# Side-chain preferences of a minibinder against MraZ

The target was the transcriptional regulator MraZ from Actinomycetes, possibly a single domain of it: MATLLGTYTPKLDEKGRLILPAKFAEDFEHGIVLTRGQDRCLYVYSAAEFDAVHQRMRASATGNNKQTRDFMRLLLSAAHAETPDRQRRVTVPAALRGYAGLERELVVIGAGNHAEIWDAEAWNDYVSSTEDDFATAAGEVIPDLF

The starting design was an 86-residue minibinder: GFDDEDALIEARDRLQFARLFARFAEGTPEAEEVRSGVRQMQAAFARGDSEEFRRLYREVRRMYYRFRHEYPHRVDFFFLHQLQHQ

In silico complex, binder last:
């Protein structure tokens, strides 16, 4: 599993499809799972990585950890599995488009072991809301380290 | 308008998000502005004004991103409840 990095700006077509970045092709060509993300985005896992995530969640749901079991059940029940076509197109179901507020302009980012699909305006609003926090933390840490 | 099933599904999910956000904003200075956004979104939905509905949703979503930085603990619980209210 390569580390997924970078920012890409695909468009969503009228049928709810987008083309995944070519740099992610090797990781996603054998199947993906779309899930609801914490910040009203979508997470994109390879099928293999989603299996690993699922197994880690099962291991942490020991005994009577109802909250973890409920979270896992709800996440899995809304998850969408598919295999990208030869042009790397994937279809985002209407429920997931609604969850993430997707319009025509999208942002896809690499986020390590998964990718994320954002509405472009949502991504810009999210980034704007976090830039002050990052700049504050950077000023406290980065100048001292360099 | 909201003239096909996908558009209705998308709009109802966005309304559900906004209503849940208003619940989690209770007791904060932001609460009334969020509630006002929810009322306006519902009114736009009821009259079929999809352009105004989208504009209001984006405003409420912007409030949410500001809220999440100010109240991160509430956001963790908010995410879990979003999964439960689909």
């Amino acid at each position: 599993m390569a580390t997924l990095l970078g920012t890409y700006t695909p468009k969503l077509d009228e049928k709810g499809r987008l083309i995944l970045p070519a740099k992610f092709a090797e990781d996603f060509e054998h199947g993906i799972v779309l899930t609801r993300g914490q910040d009203r985005c979508l997470y994109v896992y390879s099928a293999a990585e989603f299996d690993a995530v699922h197994q880690r969640m099962r291991a942490s749901a020991t005994g009577n950890n109802k909250q973890t079991r409920d979270f896992m059940r709800l996440l899995l029940s809304a998850a969408h599995a598919e295999t990208p076509d030869r042009q790397r197109r994937v279809t985002v179901p209407a429920a997931l488009r609604g969850y993430a507020g997707l319009e025509r302009e999208l942002v896809v980012i690499g986020a390590g072991n998964h990718a994320e699909i954002w509405d472009a305006e949502a991504w810009n609003d999210y980034v704007s809301s976090t830039e002050d926090d990052f700049a504050t933390a950077a000023g406290e840490v980065i100048p001292d380290l360099f | 308008g909201f003239d096909d099933e996908d558009a209705l599904i998308e709009a109802r999910d966005r309304l559900q998000f906004a209503r849940l956000f208003a619940r989690f904003a209770e007791g904060t200075p932001e609460a009334e502005e969020v509630r006002s956004g929810v009322r306006q979104m519902q009114a736009a939905f009821a009259r079929g004004d999809s352009e105004e509905f989208r504009r209001l949703y984006r405003e409420v979503r912007r409030m949410y991103y500001r809220f999440r930085h100010e109240y991160p603990h509430r956001v963790d619980f908010f995410f879990l409840h979003q999964l439960q209210h689909q």

Binder helix 1 lay along target residues A94 to E103. Helix 3 presented arginines to an acidic surface that included target D39, D119, E121 and D125, and a tyrosine to target W118 and Y126. Helix 4 covered target R36 to R40 and the target's hydrophobic F71 and L74.

All structures and outcomes here reflect a computational model's view of the interface, not a laboratory measurement. Each variant was made from, and compared with, the best design so far, called the parent. Residues belong to the binder unless assigned to the target.

## Around target D39 and R40

The edit Q82->L, in helix 4, gave a poorer predicted binder. The glutamine had rested against target R40 and hydrogen-bonded to it, whereas the leucine variant could not be placed reliably. Leucine's side chain cannot accept a hydrogen bond, which suggests that this arginine needed a polar partner.

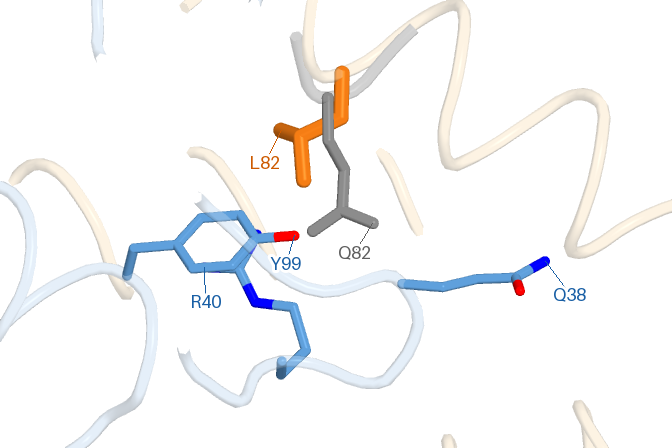
Q82->L, with the old side chain in gray, the new one in orange, and target Q38, R40 and Y99 in blue. The close-ups each come from a single predicted structure, whose polar contacts are dashed; only those that persist from model to model count as bonds in the text.

With Y65->R, in helix 3, predicted affinity was much lower. The tyrosine had sat among target W118, A122, D125 and Y126 while hydrogen-bonding to the backbone of target D39. No dependable pose emerged with arginine, whose flexible, charged chain was probably a poor substitute for a broad aromatic ring.

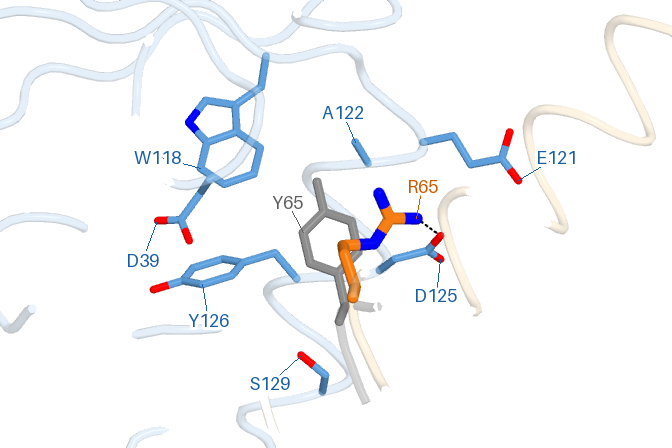
Y65->R among target D39, W118, D125 and Y126.

The variant R68->F was predicted to bind far more weakly. One helical turn beyond Y65, R68 had formed a salt bridge with target D39. The variant's pose was uncertain, but a phenyl ring would presumably have crowded that carboxylate without balancing its charge.

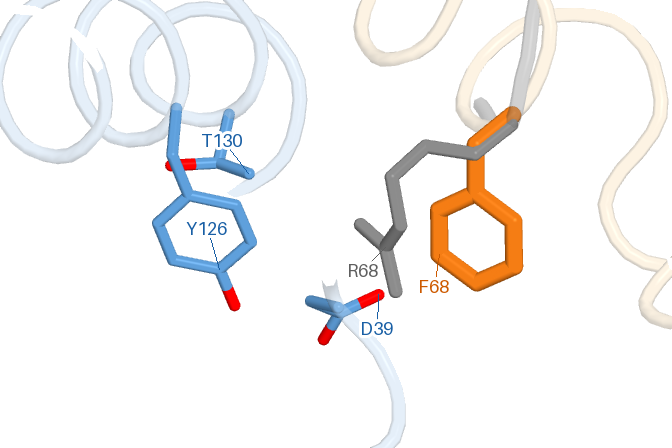
R68->F laid onto the parent's pose, near target D39, Y126 and T130.

## Helices 3 and 1 along the acidic surface

Predicted affinity was essentially unchanged by H69->F, so the parent was kept. The histidine's hydrogen bond to target D133 gave way to simple packing on the same residue, and R61 gained a hydrogen bond to the backbone of target G101. The original bond therefore seemed dispensable, or easily compensated.

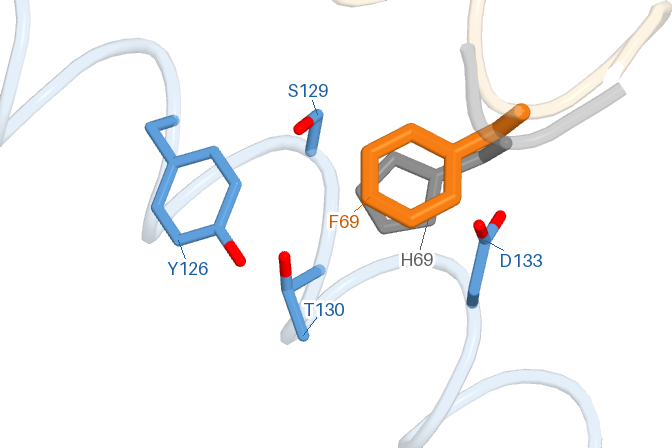
H69->F beside target S129, T130 and D133.

R58->Y produced a much poorer predicted binder. In the parent, this helix 3 arginine formed a salt bridge with target E121; with tyrosine, the model found no convincing arrangement. Since target E103 also lay nearby, the loss of positive charge is a likely explanation.

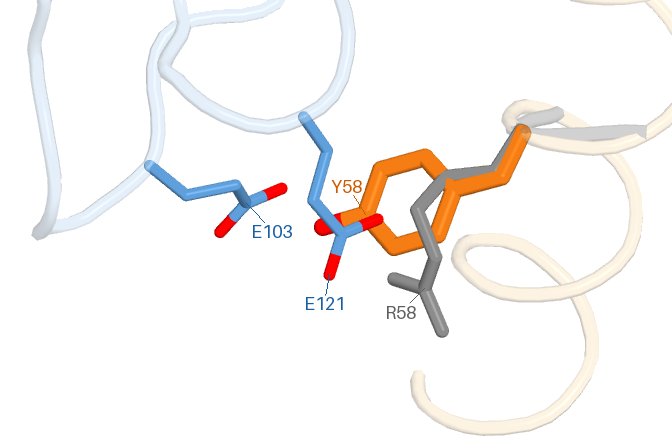
R58->Y superimposed on the parent's pose, with target E103 and E121.

For R14->E + R61->K, predicted binding was far weaker. R14 in helix 1 had paired with target E103, and R61 in helix 3 with target D119, but neither replacement could be positioned with confidence. Glutamate may have repelled target E103, and lysine may have lacked arginine's reach and hydrogen-bonding geometry. The effects could not be separated.

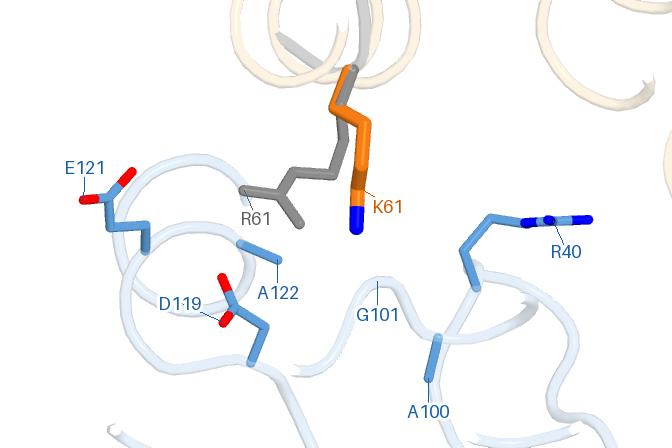
R61->K laid onto the parent's pose, near target G101, D119, E121 and A122.

The combination E10->T + Y65->F was predicted to bind about as well as the parent and was not retained. In helix 1, threonine gave up the salt bridge to target R97 and only grazed target G101. Phenylalanine lost the hydrogen bond to the backbone of target D39 but stayed against target W118, D125 and Y126. Elsewhere, R61 lost its bridge to target D119, while R58 paired with target D125 and Y64 hydrogen-bonded to target D39. Allowing for such compensation, the ring at position 65 appeared more important than its hydroxyl.

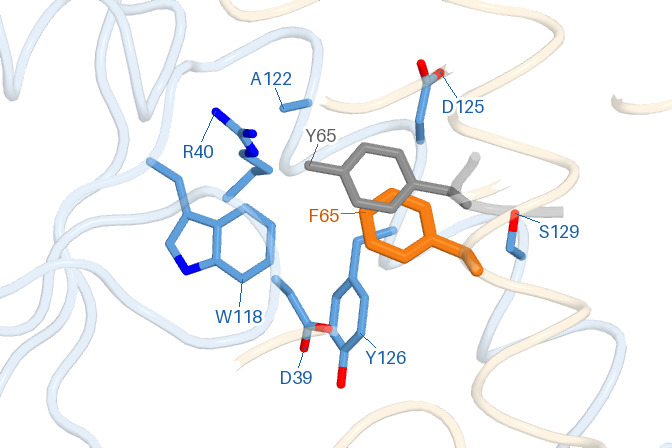
Y65->F surrounded by target D39, W118, D125 and Y126.

## Helix 4 and the target's aromatic patches

Q82->E gave a better predicted binder, which became the parent. The neutral hydrogen bond to target R40 turned into a salt bridge. R62 also gained a bridge to target E121, and D76 lost its hydrogen bond to target Q38. Glutamate is nearly the same shape as glutamine, so the benefit probably came from matching the arginine's charge.

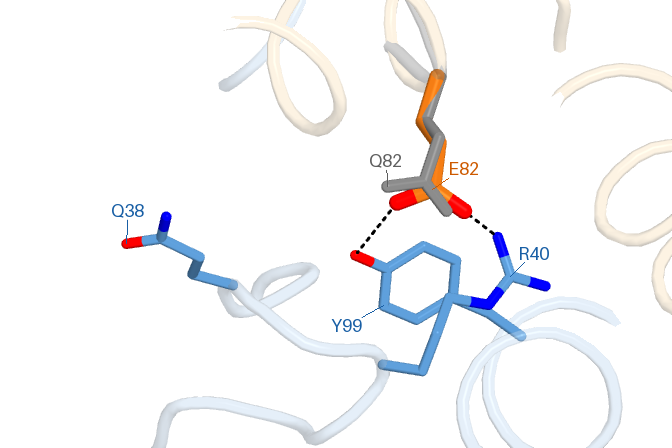
Q82->E with target Q38, R40 and Y99.

Predicted affinity was lower for Y65->L + V75->A. Leucine kept only the contact with target A122, leaving target W118 and Y126 behind, and the bridge from R62 to target E121 was among the losses elsewhere. Position 75, in helix 4, made no persistent target contact with either side chain. Reduced packing at position 65 is the more visible explanation, although an effect of alanine within the binder cannot be excluded.

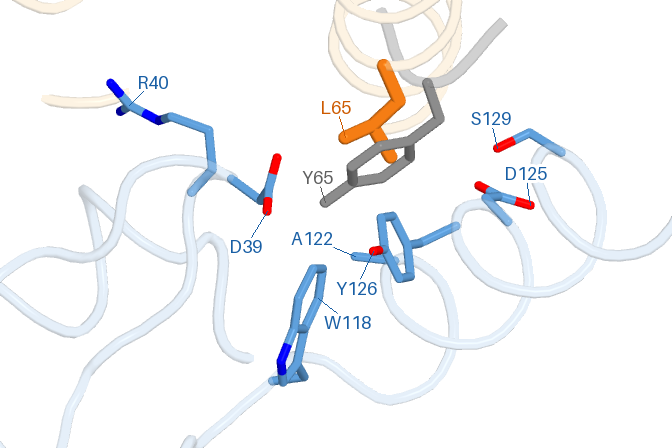
Y65->L facing target W118, A122 and Y126.

The variant R14->E + L83->E was a far poorer predicted binder. L83 in helix 4 had nestled against target R36, F71 and L74, and R14 had paired with target E103. No trustworthy pose was obtained afterwards. Burying a carboxylate on a hydrophobic patch and setting another beside an acidic residue could each have been costly.

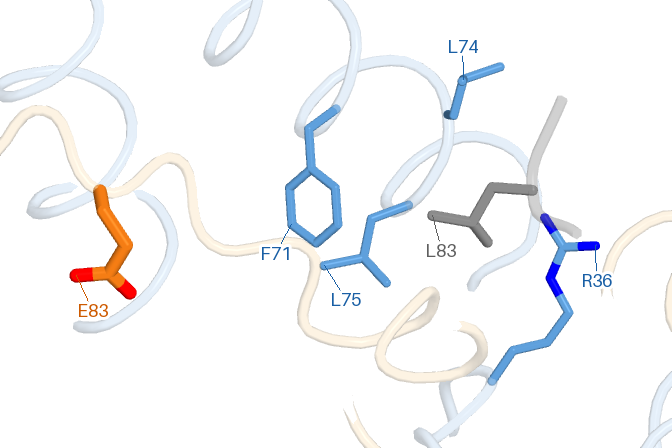
L83->E overlaid on the parent's pose, with target R36, F71, L74 and L75.

With F79->Y, the design was predicted to bind more tightly, and the edit was carried forward. This helix 4 ring kept its packing against target R36, G37, Q38 and F71 and added a hydrogen bond to the backbone of target R36. The new hydroxyl apparently outweighed some loosening in helix 1, including loss of the bridge from E10 to target R97.

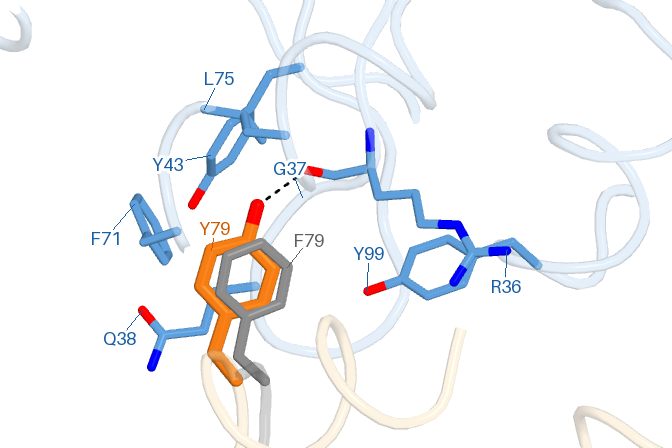
F79->Y against target R36, G37, Q38 and F71.

## Charged and nonpolar contacts across helices 1, 3 and 4

R62->K lowered predicted affinity sharply. In this comparison, both arginine and lysine lay against target D125 from helix 3, and neighboring R61 gained a salt bridge with target E121. The contacts do not explain so large a loss from an edit that preserved charge.

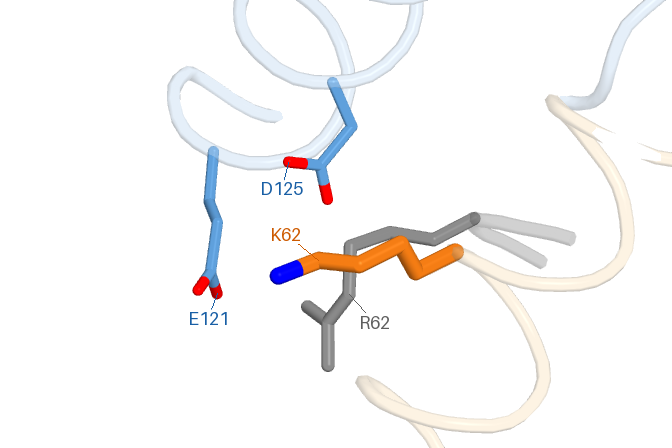
R62->K next to target E121 and D125.

Predicted affinity was higher with D13->V + D76->K, and both edits passed into the parent. In helix 1, D13 had formed a salt bridge with target R40; valine instead packed against target G98 and Y99. I9 and E10 gained contact with target A94, while R68 lost its packing on target D39. Position 76 had no stable target contact before or after. With E82 already serving target R40, a nonpolar residue may have seated helix 1 better, but the charge reversal in helix 4 could also have contributed.

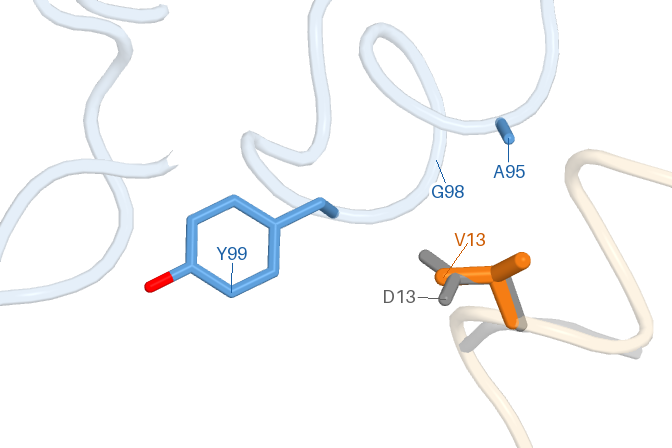
D13->V, with the old binder laid onto the new pose, beside target A95, G98 and Y99.

The pair R61->E + Y65->H was predicted to bind more weakly. Position 61 lost its salt bridge to target D119 and its hydrogen bond to the backbone of target G101, and now held a negative charge close to target D125. Histidine at position 65 touched only target Y126. R58 took over the lost bonds of R61, perhaps softening the combined cost of repulsion and a smaller ring.

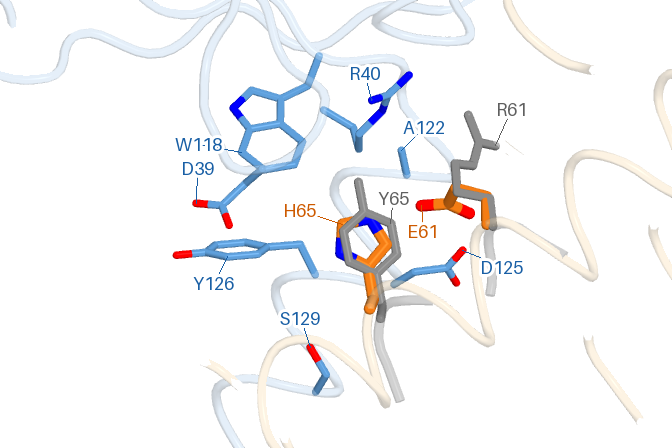
R61->E + Y65->H near target D39, W118, A122, D125 and Y126.

E82->Q + L83->I left predicted affinity about where it was, and the parent stood. The salt bridge to target R40 reverted to a hydrogen bond, and Y64 lost contact with that arginine. Isoleucine stayed on target L74 but exchanged target F71 for target R36, to which its backbone also hydrogen-bonded. Given the earlier advantage of glutamate, opposing effects may have cancelled.

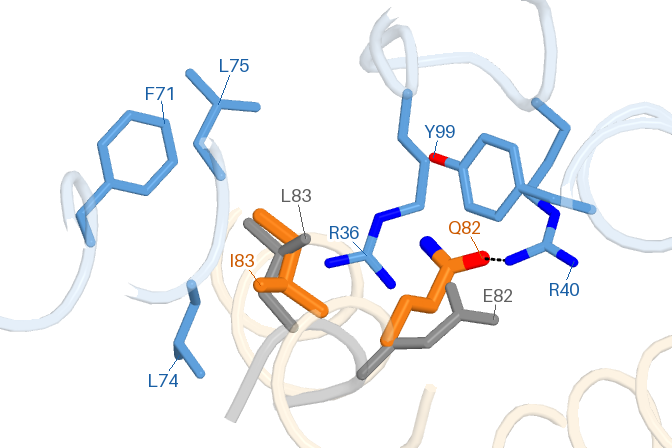
E82->Q + L83->I with target R36, R40, F71 and L74.

R14->M + Q84->A yielded a better predicted binder and was adopted. Methionine preserved the packing on target G98 and G101 but gave up the salt bridge to target E103 and a hydrogen bond to the backbone of target L102. R58 paired with target E103 instead. In helix 4, alanine only brushed target L74, where glutamine had packed. Neither edit was tested alone, but position 14 evidently did not require a positive charge.

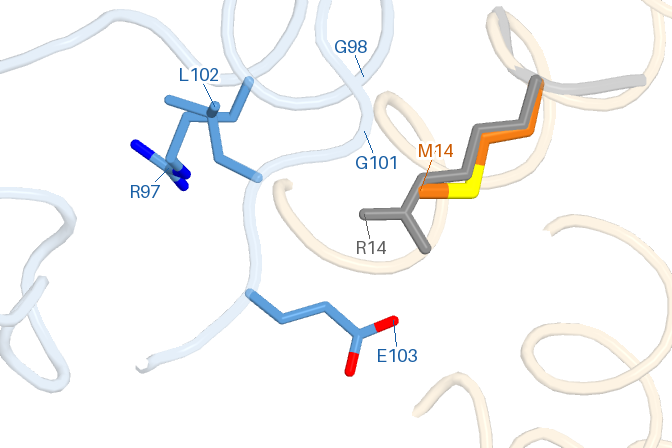
R14->M alongside target G98, G101, L102 and E103.

## The interface as a whole

The best design carried D13->V + R14->M + D76->K + F79->Y + Q82->E + Q84->A. It was a far better predicted binder than the starting design, and its interface was modelled with confidence.

Its sequence was: GFDDEDALIEARVMLQFARLFARFAEGTPEAEEVRSGVRQMQAAFARGDSEEFRRLYREVRRMYYRFRHEYPHRVKFFYLHELAHQ

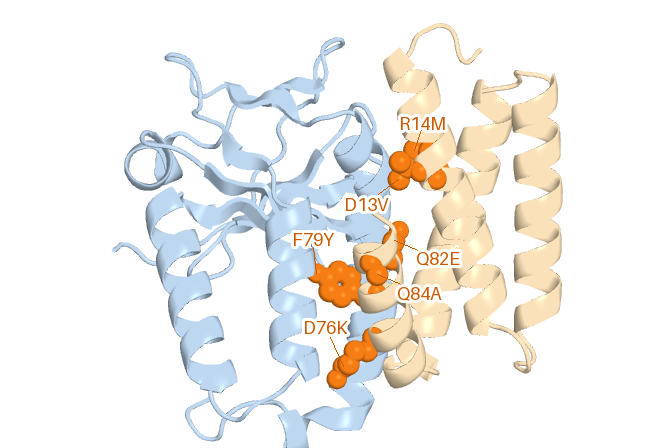
The final complex, with the target in pale blue, the binder in pale orange, and side chains that differ from the start as orange spheres.

In helix 4, the predictions favored glutamate at position 82 for target R40, and tyrosine at 79 to combine packing with a bond to the backbone of target R36. These were the gains traceable to single edits. Position 83 appeared to suit an aliphatic residue against target L74. In helix 1, paired edits pointed toward nonpolar side chains at 13 and 14, over target G98, Y99 and G101.

In helix 3, the predictions favored keeping arginine at 58, 62 and 68, and probably 61, opposite the target's acids, with tyrosine or perhaps phenylalanine at 65 against target W118 and Y126. They disfavored aromatic replacements at 58 and 68, lysine at 62, arginine at 65 and leucine at 82. On the less direct evidence of paired edits, they also argued against smaller side chains at 65 and glutamate at 14, 61 or 83.